# Mutating a minibinder against a Clostridium four helix bundle protein

The target was a four helix bundle protein from Clostridium.

Target sequence: MIKQINTEDKNYLESIKAEDIVIKDFRKLRAYQLSLELIKKIIVIANKLPKYETYVLKDQIIRASYGVSAQIAEGNGGLYTKREIQFCSTATASLCEVQAWLDICLLNNYITSEEQIQIEKIAIEIKSLLVTYVRGLLQ

Starting binder sequence: MSERELRLLVYYMELFLILSQRGIRREIFLEVYSARMSFQRNPDPEAFVEELIKLAERAVDVSPDPEKTRESLKPNMEALKEERREIREERQ

A model of the two together, with the target as the first chain:
Amino acid sequence: MIKQINTEDKNYLESIKAEDIVIKDFRKLRAYQLSLELIKKIIVIANKLPKYETYVLKDQIIRASYGVSAQIAEGNGGLYTKREIQFCSTATASLCEVQAWLDICLLNNYITSEEQIQIEKIAIEIKSLLVTYVRGLLQ
Amino acid sequence: MSERELRLLVYYMELFLILSQRGIRREIFLEVYSARMSFQRNPDPEAFVEELIKLAERAVDVSPDPEKTRESLKPNMEALKEERREIREERQ
């Protein structure tokens, strides 16, 4: 039985040649590398949180930070440009969530304003790289 | 997802970046985040573009440097307003 492929997918597959296929390696993306640095900094502050914050604040900020890297990797791993934009936009939202949890950390004096500023610089750089990347995908 | 919806996601990402670079208050961030999550849950391009325009205008008003923030947002606002115009025309 021959599997049915919709017309749009068939046209795309027929338009690419074997020598033009590039297997993307998201590990080479600067945005991905910076997202790993973001996670490292988040883990440092998360491990300093009081035990009573383990189930909400700690879990939530770690999950959001992992989400940034996962979304970048998932978006970059496919052949479909439109899905890359979706995942990059979701990664951007996860960055906002990390920043919101950092506000709560600062409010409760779990981090200093300097610690927050340093992490925020990394988040802004990731956002900038993602914007540049998706602009290229729209061209 | 439609081509318009993809463009709106890029405009959302651009808005967040500009707000971050201009030091805009965190409250606006949470509202922009909320707008993105609502769009993901129930895609409504008209509602999304309206909310992004409203939040961008408020962001200018609360900015430490409203003139530079308005200038930074101008291409993004023009793109959002064009999308709004096109959506409204399609309802005829």

All structures and outcomes here were computed predictions, not measurements, and real binding may differ.

## Binder helices 1 and 2 between target Cys88 and Val134

M13V was a large predicted loss for binding relative to the starting design. Met13, on binder helix 1, had nestled among target Cys88, Ser89, Thr92, Leu130, Val131 and Val134. With valine there, the binder could not be placed reliably on the target, so no new contacts could be read. A short, branched side chain probably could not fill the space reached by the long, flexible methionine.

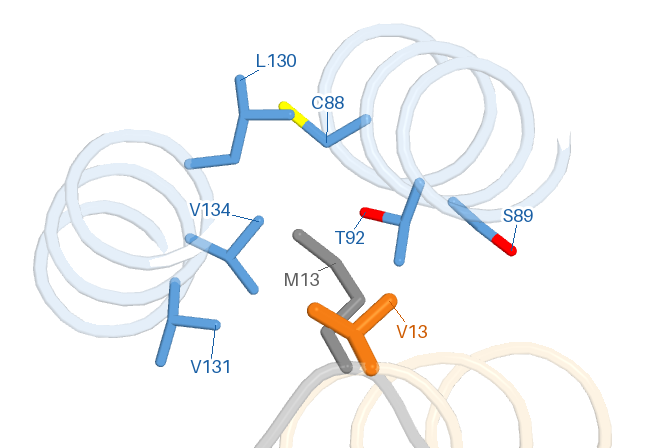
M13V beside target Cys88, Ser89, Thr92, Leu130, Val131 and Val134, with the old side chain in gray, the new one in orange and target residues in blue. Each close-up shows one of several predicted models, with close polar atoms joined by dashes; the text counts only contacts that most of the models share.

For the Y33L mutant, modelled binding was on par with that of the current lead, still the starting design. Tyr33, on binder helix 2, had rested against target Ala93 and Cys96, while leucine reached only Ala93. The ring and its contact with Cys96 seemed dispensable in this background, but leucine offered no advantage and Tyr33 stayed.

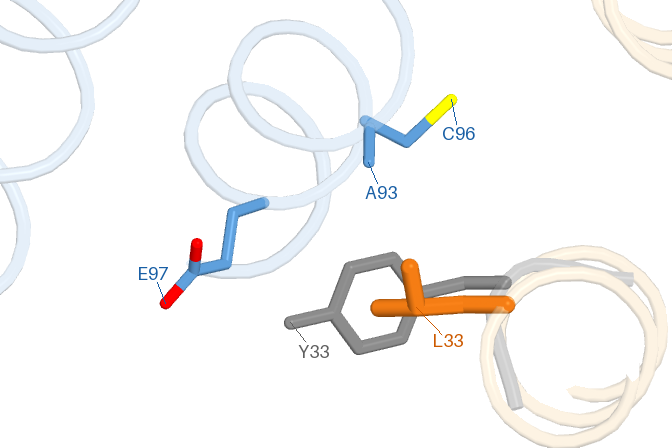
Y33L with target Ala93, Cys96 and Glu97.

Mutant L17N led to a steep drop in predicted affinity. Leu17 of binder helix 1 had lain against target Lys127, Ser128 and Val131, and the asparagine mutant gave no trustworthy bound arrangement. Asparagine is close to leucine in size but polar, so it was probably a poor partner for the valine and the hydrocarbon stretch of the lysine.

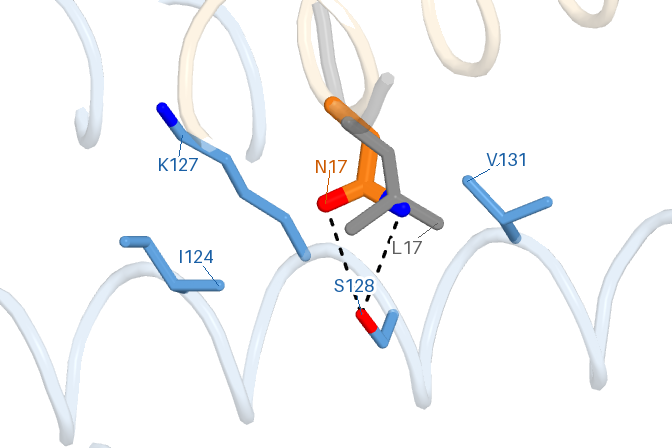
L17N with target Ile124, Lys127, Ser128 and Val131.

The F29L mutant was predicted to gain affinity for the target. Phe29 on binder helix 2 had contacted target Cys96 and Gln99, whereas leucine only grazed Cys96. Elsewhere, binder Arg26 now leaned on target Gln99, and binder Tyr33 both touched target Glu97 and hydrogen-bonded to it. Removing the bulky ring may have let these neighbours settle closer. F29L was carried forward as the current lead.

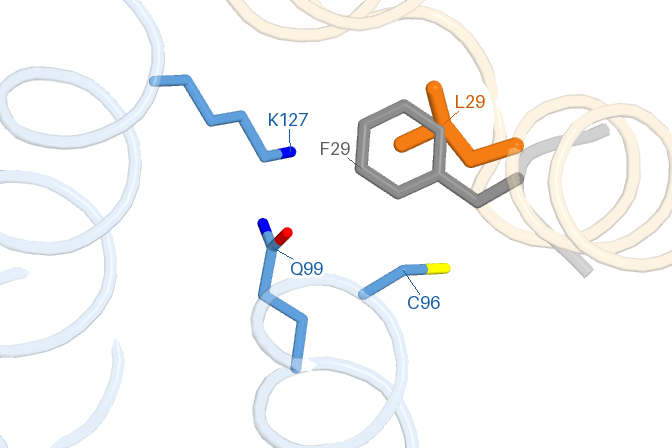
F29L with target Cys96, Gln99 and Lys127.

## The salt bridges and the surface near target Lys127

In the R26K mutant, the binder's computed hold on the target was weaker. Arg26 of binder helix 2 had formed salt bridges with target Asp103 and Glu120 while lying against Gln99 and Asp103. Lysine kept both bridges but gave up Gln99, and binder Leu9 lost contact with target Ile85. Positive charge alone therefore seemed insufficient, perhaps because arginine's broad, flat end also supplied packing.

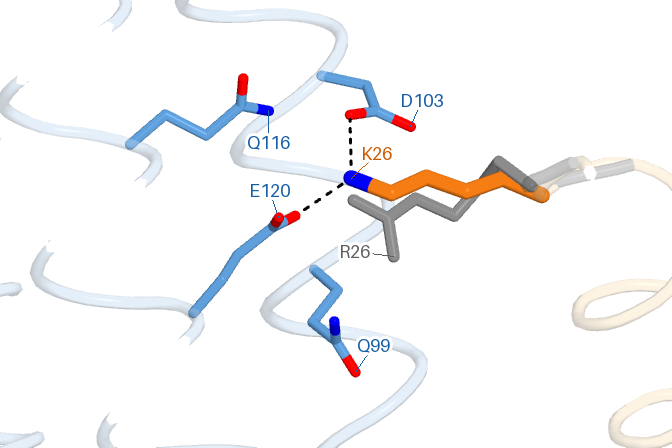
R26K with target Gln99, Asp103, Gln116 and Glu120.

R26H was a loss for predicted binding. Histidine replaced the arginine's packing and salt bridges with just a backbone hydrogen bond to target Asp103. Binder Arg25 took over the bridges to target Asp103 and Glu120, and binder Leu30 met target Ala100. These contacts did not make up the difference, which suggested that a short, mostly neutral ring plus a neighbouring arginine could not reproduce the fit of Arg26.

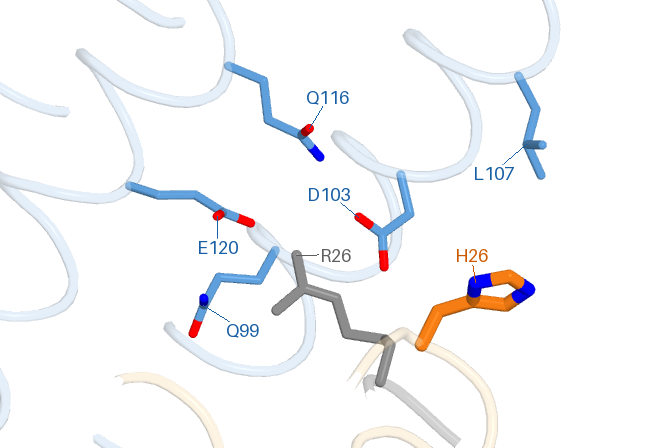
R26H with target Gln99, Asp103, Leu107, Gln116 and Glu120.

When L17Y was assessed, its modelled binding was much weaker than that of the current lead. Tyrosine kept the leucine's contacts with target Lys127 and Ser128, but traded Val131 for Ile124. Taken with the asparagine result, this suggested a site suited to a compact nonpolar side chain, where a long ring with a polar tip fitted poorly.

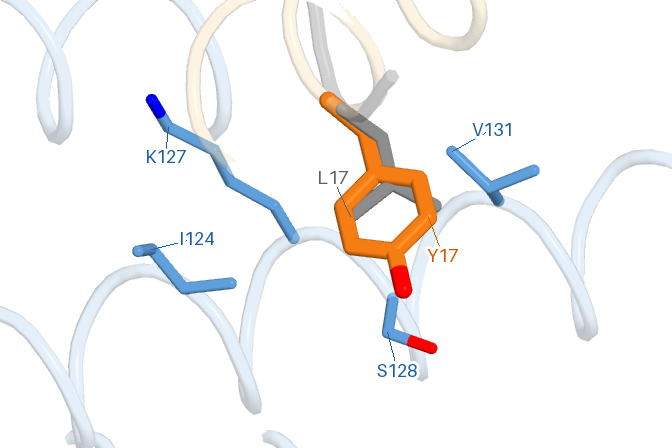
L17Y with target Ile124, Lys127, Ser128 and Val131.

Mutant R26E gave a loss in predicted affinity. Glutamate only brushed target Asp103 and put a negative charge where arginine had paired with acidic residues. Binder Arg25 again bridged to target Asp103 and Glu120. That substitute pairing may explain why reversing the charge was not more damaging.

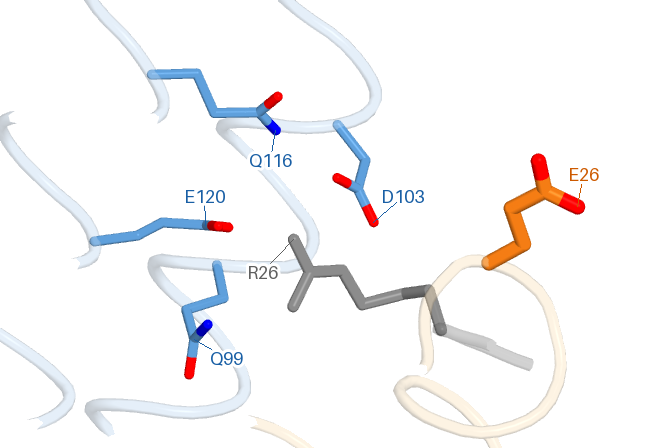
R26E with target Gln99, Asp103, Gln116 and Glu120.

The E14D mutant was computed to lose a great deal of affinity. Glu14 on binder helix 1 had both lain along target Arg135 and formed a salt bridge with it. Aspartate, one methylene shorter, kept the bridge but lost the packing, and a new bridge from binder Glu3 to target Lys82 did not compensate. The position seemed to need glutamate's reach as well as its charge.

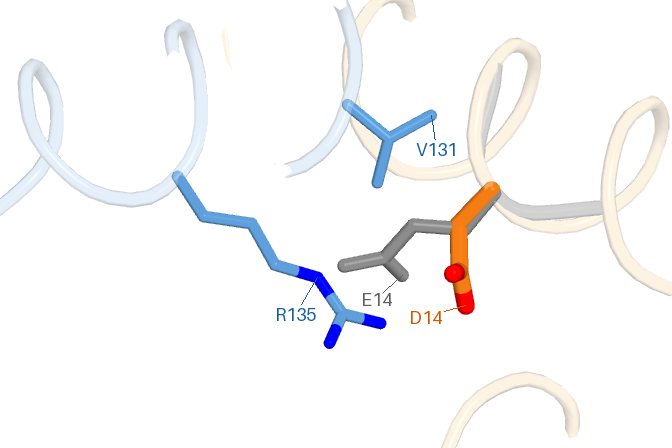
E14D with target Val131 and Arg135.

## From target Ser89 to the acidic patch

In the R36H mutant, the binder's predicted hold on the target was much stronger. Arg36 on binder helix 2 had hydrogen-bonded to target Ser89 and Thr90. Histidine kept only the Ser89 bond but also settled against that serine, while binder Phe16 lost a contact with target Lys127. A compact ring may have suited this uncharged polar surface better than a long, mobile cation, though the contacts hardly explained the size of the gain. R36H joined F29L in the current lead.

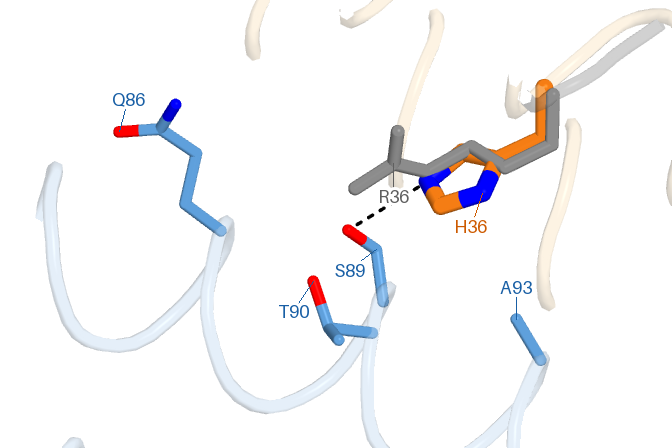
R36H with target Gln86, Ser89, Thr90 and Ala93.

L17I was a heavy loss for modelled binding. Isoleucine touched target Lys127, Ser128 and Val131, just as leucine had, so the contacts did not account for the result. Branching nearer the backbone may have altered the fit or strained the helix. Together with asparagine and tyrosine, it pointed to a need for leucine's particular shape.

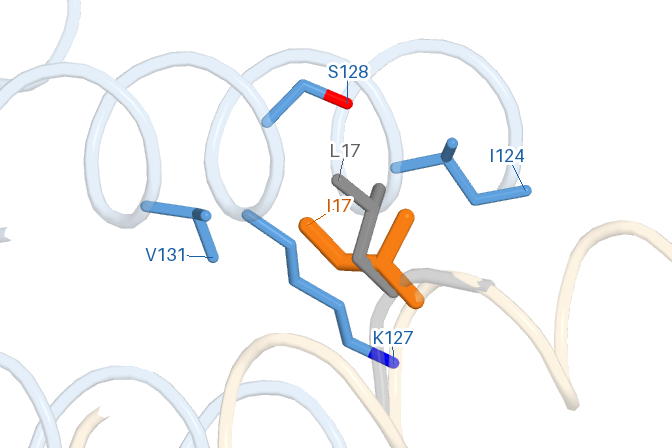
L17I with target Ile124, Lys127, Ser128 and Val131.

For M13G, predicted binding fell far below that of the current lead. Glycine removed the side chain that, in this background, had touched target Cys88, Ser89, Leu130, Val131 and Val134, and no dependable complex emerged. As with valine, an unfilled pocket was the likely cause. Glycine may also have loosened binder helix 1.

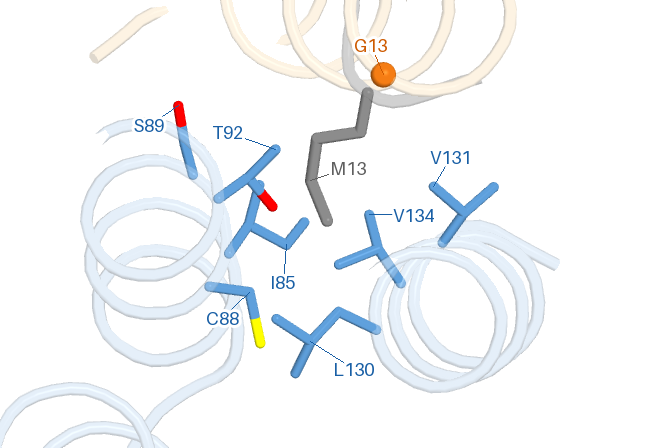
M13G with target Ile85, Cys88, Ser89, Thr92, Leu130, Val131 and Val134.

Mutant R26L resulted in lower predicted affinity. Leucine rested on target Ala100 and left the arginine's partners, Gln99, Asp103 and Glu120. Binder Arg25 bridged to target Asp103, binder Tyr12 hydrogen-bonded to the backbone of target Ala93, and binder Met13 touched target Thr92, while binder Val10 parted from target Ile85. Like every other replacement at position 26, leucine lacked arginine's combination of salt bridges and Gln99 contact, which probably explained the shared outcome.

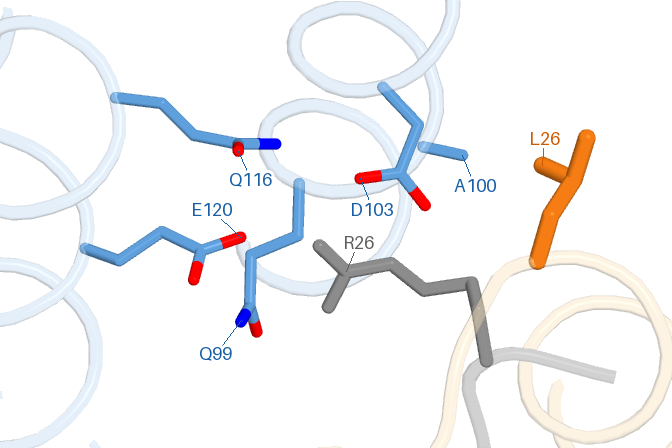
R26L with target Gln99, Ala100, Asp103, Gln116 and Glu120.

The L9Y mutant was predicted to lose affinity. Leu9 on binder helix 1 had sat against target Ile85, Gln86 and Ser89. Tyrosine kept the polar partners but lost Ile85, the only hydrophobic one. The larger, more rigid side chain apparently could not tuck in as leucine had.

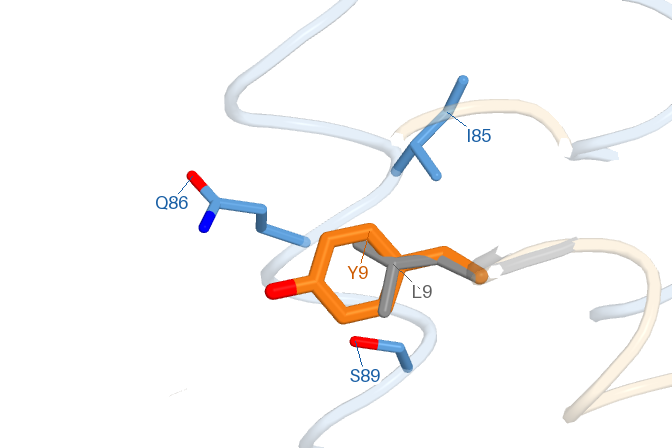
L9Y with target Ile85, Gln86 and Ser89.

## The surfaces around target Cys96 and Lys82

In the F16S mutant, the binder's modelled hold on the target was stronger. Phe16 on binder helix 1 had covered target Thr92 and Cys96, whereas serine hydrogen-bonded to target Lys127. Binder Ser20 also gained a hydrogen bond to target Gln99, and binder Leu30 came against target Ala100. As with F29L, removing a ring beside Cys96 may have allowed a closer approach, although that effect could not be separated from the serine's own bond. F16S was added to the current lead.

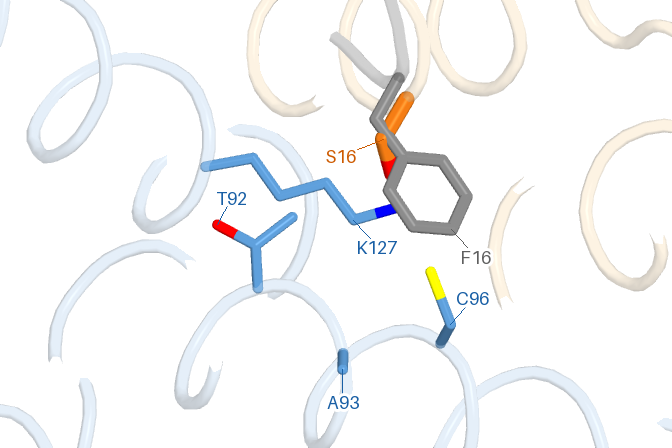
F16S with target Thr92, Ala93, Cys96 and Lys127.

L6V was about neutral for predicted binding. Near the start of binder helix 1, valine kept the leucine's contacts with target Lys82 and Ile85. Binder Met1 gained packing and a backbone hydrogen bond with target Lys82, and binder Tyr12 touched target Ala93. Meanwhile, binder Leu9 and Val10 drew away from target Ile85 and Leu138, respectively. The changes seemed to cancel, and Leu6 was retained.

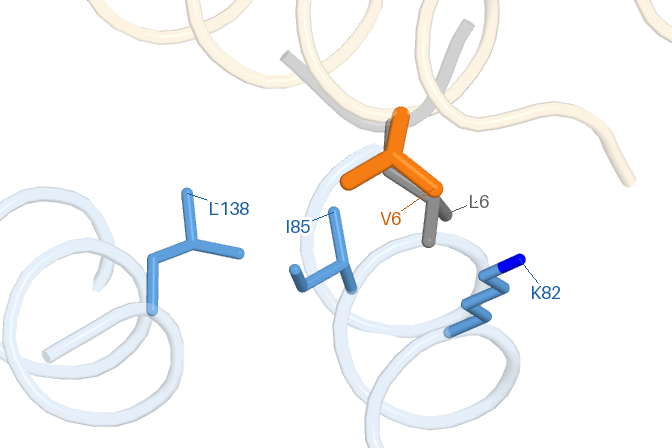
L6V with target Lys82, Ile85 and Leu138.

The L29M mutant's computed binding roughly matched that of the current lead. Binder Leu29 had touched only target Cys96, while methionine also reached Gln99, and binder Tyr12 picked up packing against target Ala93. The original phenylalanine had reached Gln99 too, so that contact seemed to bring little benefit from this position. Leu29 stayed.

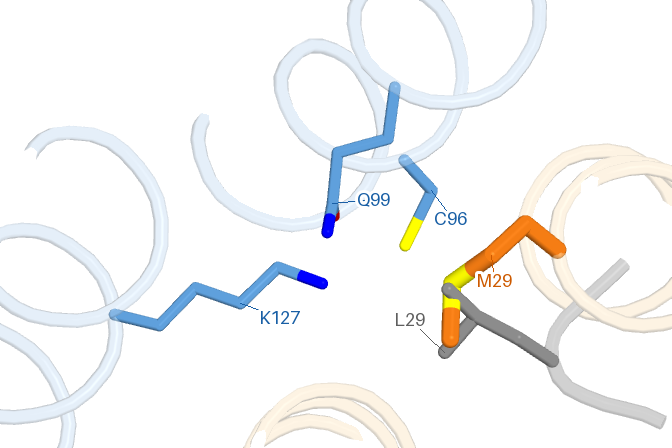
L29M with target Cys96, Gln99 and Lys127.

## The whole interface

The best design overall was F16S/F29L/R36H, with a confidently modelled interface and much better predicted binding than the start.

Final binder sequence: MSERELRLLVYYMELSLILSQRGIRREILLEVYSAHMSFQRNPDPEAFVEELIKLAERAVDVSPDPEKTRESLKPNMEALKEERREIREERQ

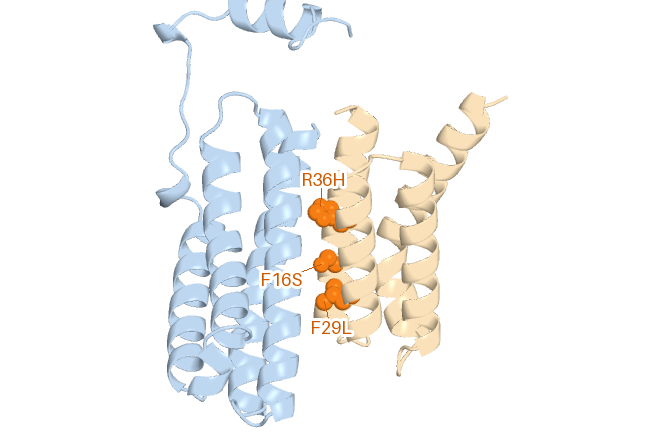
The final complex, with the target in pale blue, the binder in pale orange and the side chains changed by F16S/F29L/R36H as orange spheres.

On binder helix 1, the predictions favored long, nonpolar Met13 in the pocket around target Cys88 and Leu130, Leu17 against target Lys127 and Val131, and Glu14 reaching along target Arg135. These positions appeared to carry the interface. Shortening residue 13 or 14, or replacing Leu17 even with isoleucine, brought large predicted losses. Leucine was also preferred to tyrosine at binder position 9.

On binder helix 2, the predictions favored arginine at position 26, facing target Gln99, Asp103 and Glu120, where even lysine fell short. They also favored compact histidine over arginine at position 36, beside target Ser89.

Around target Cys96, the predictions favored avoiding phenylalanine, with a small hydrogen-bonding serine at binder position 16 and leucine or methionine at 29. Binder positions 6 and 33 tolerated the smaller nonpolar residues tried. Overall, they favored matching side-chain shape and length at the anchors and keeping bulk low between them.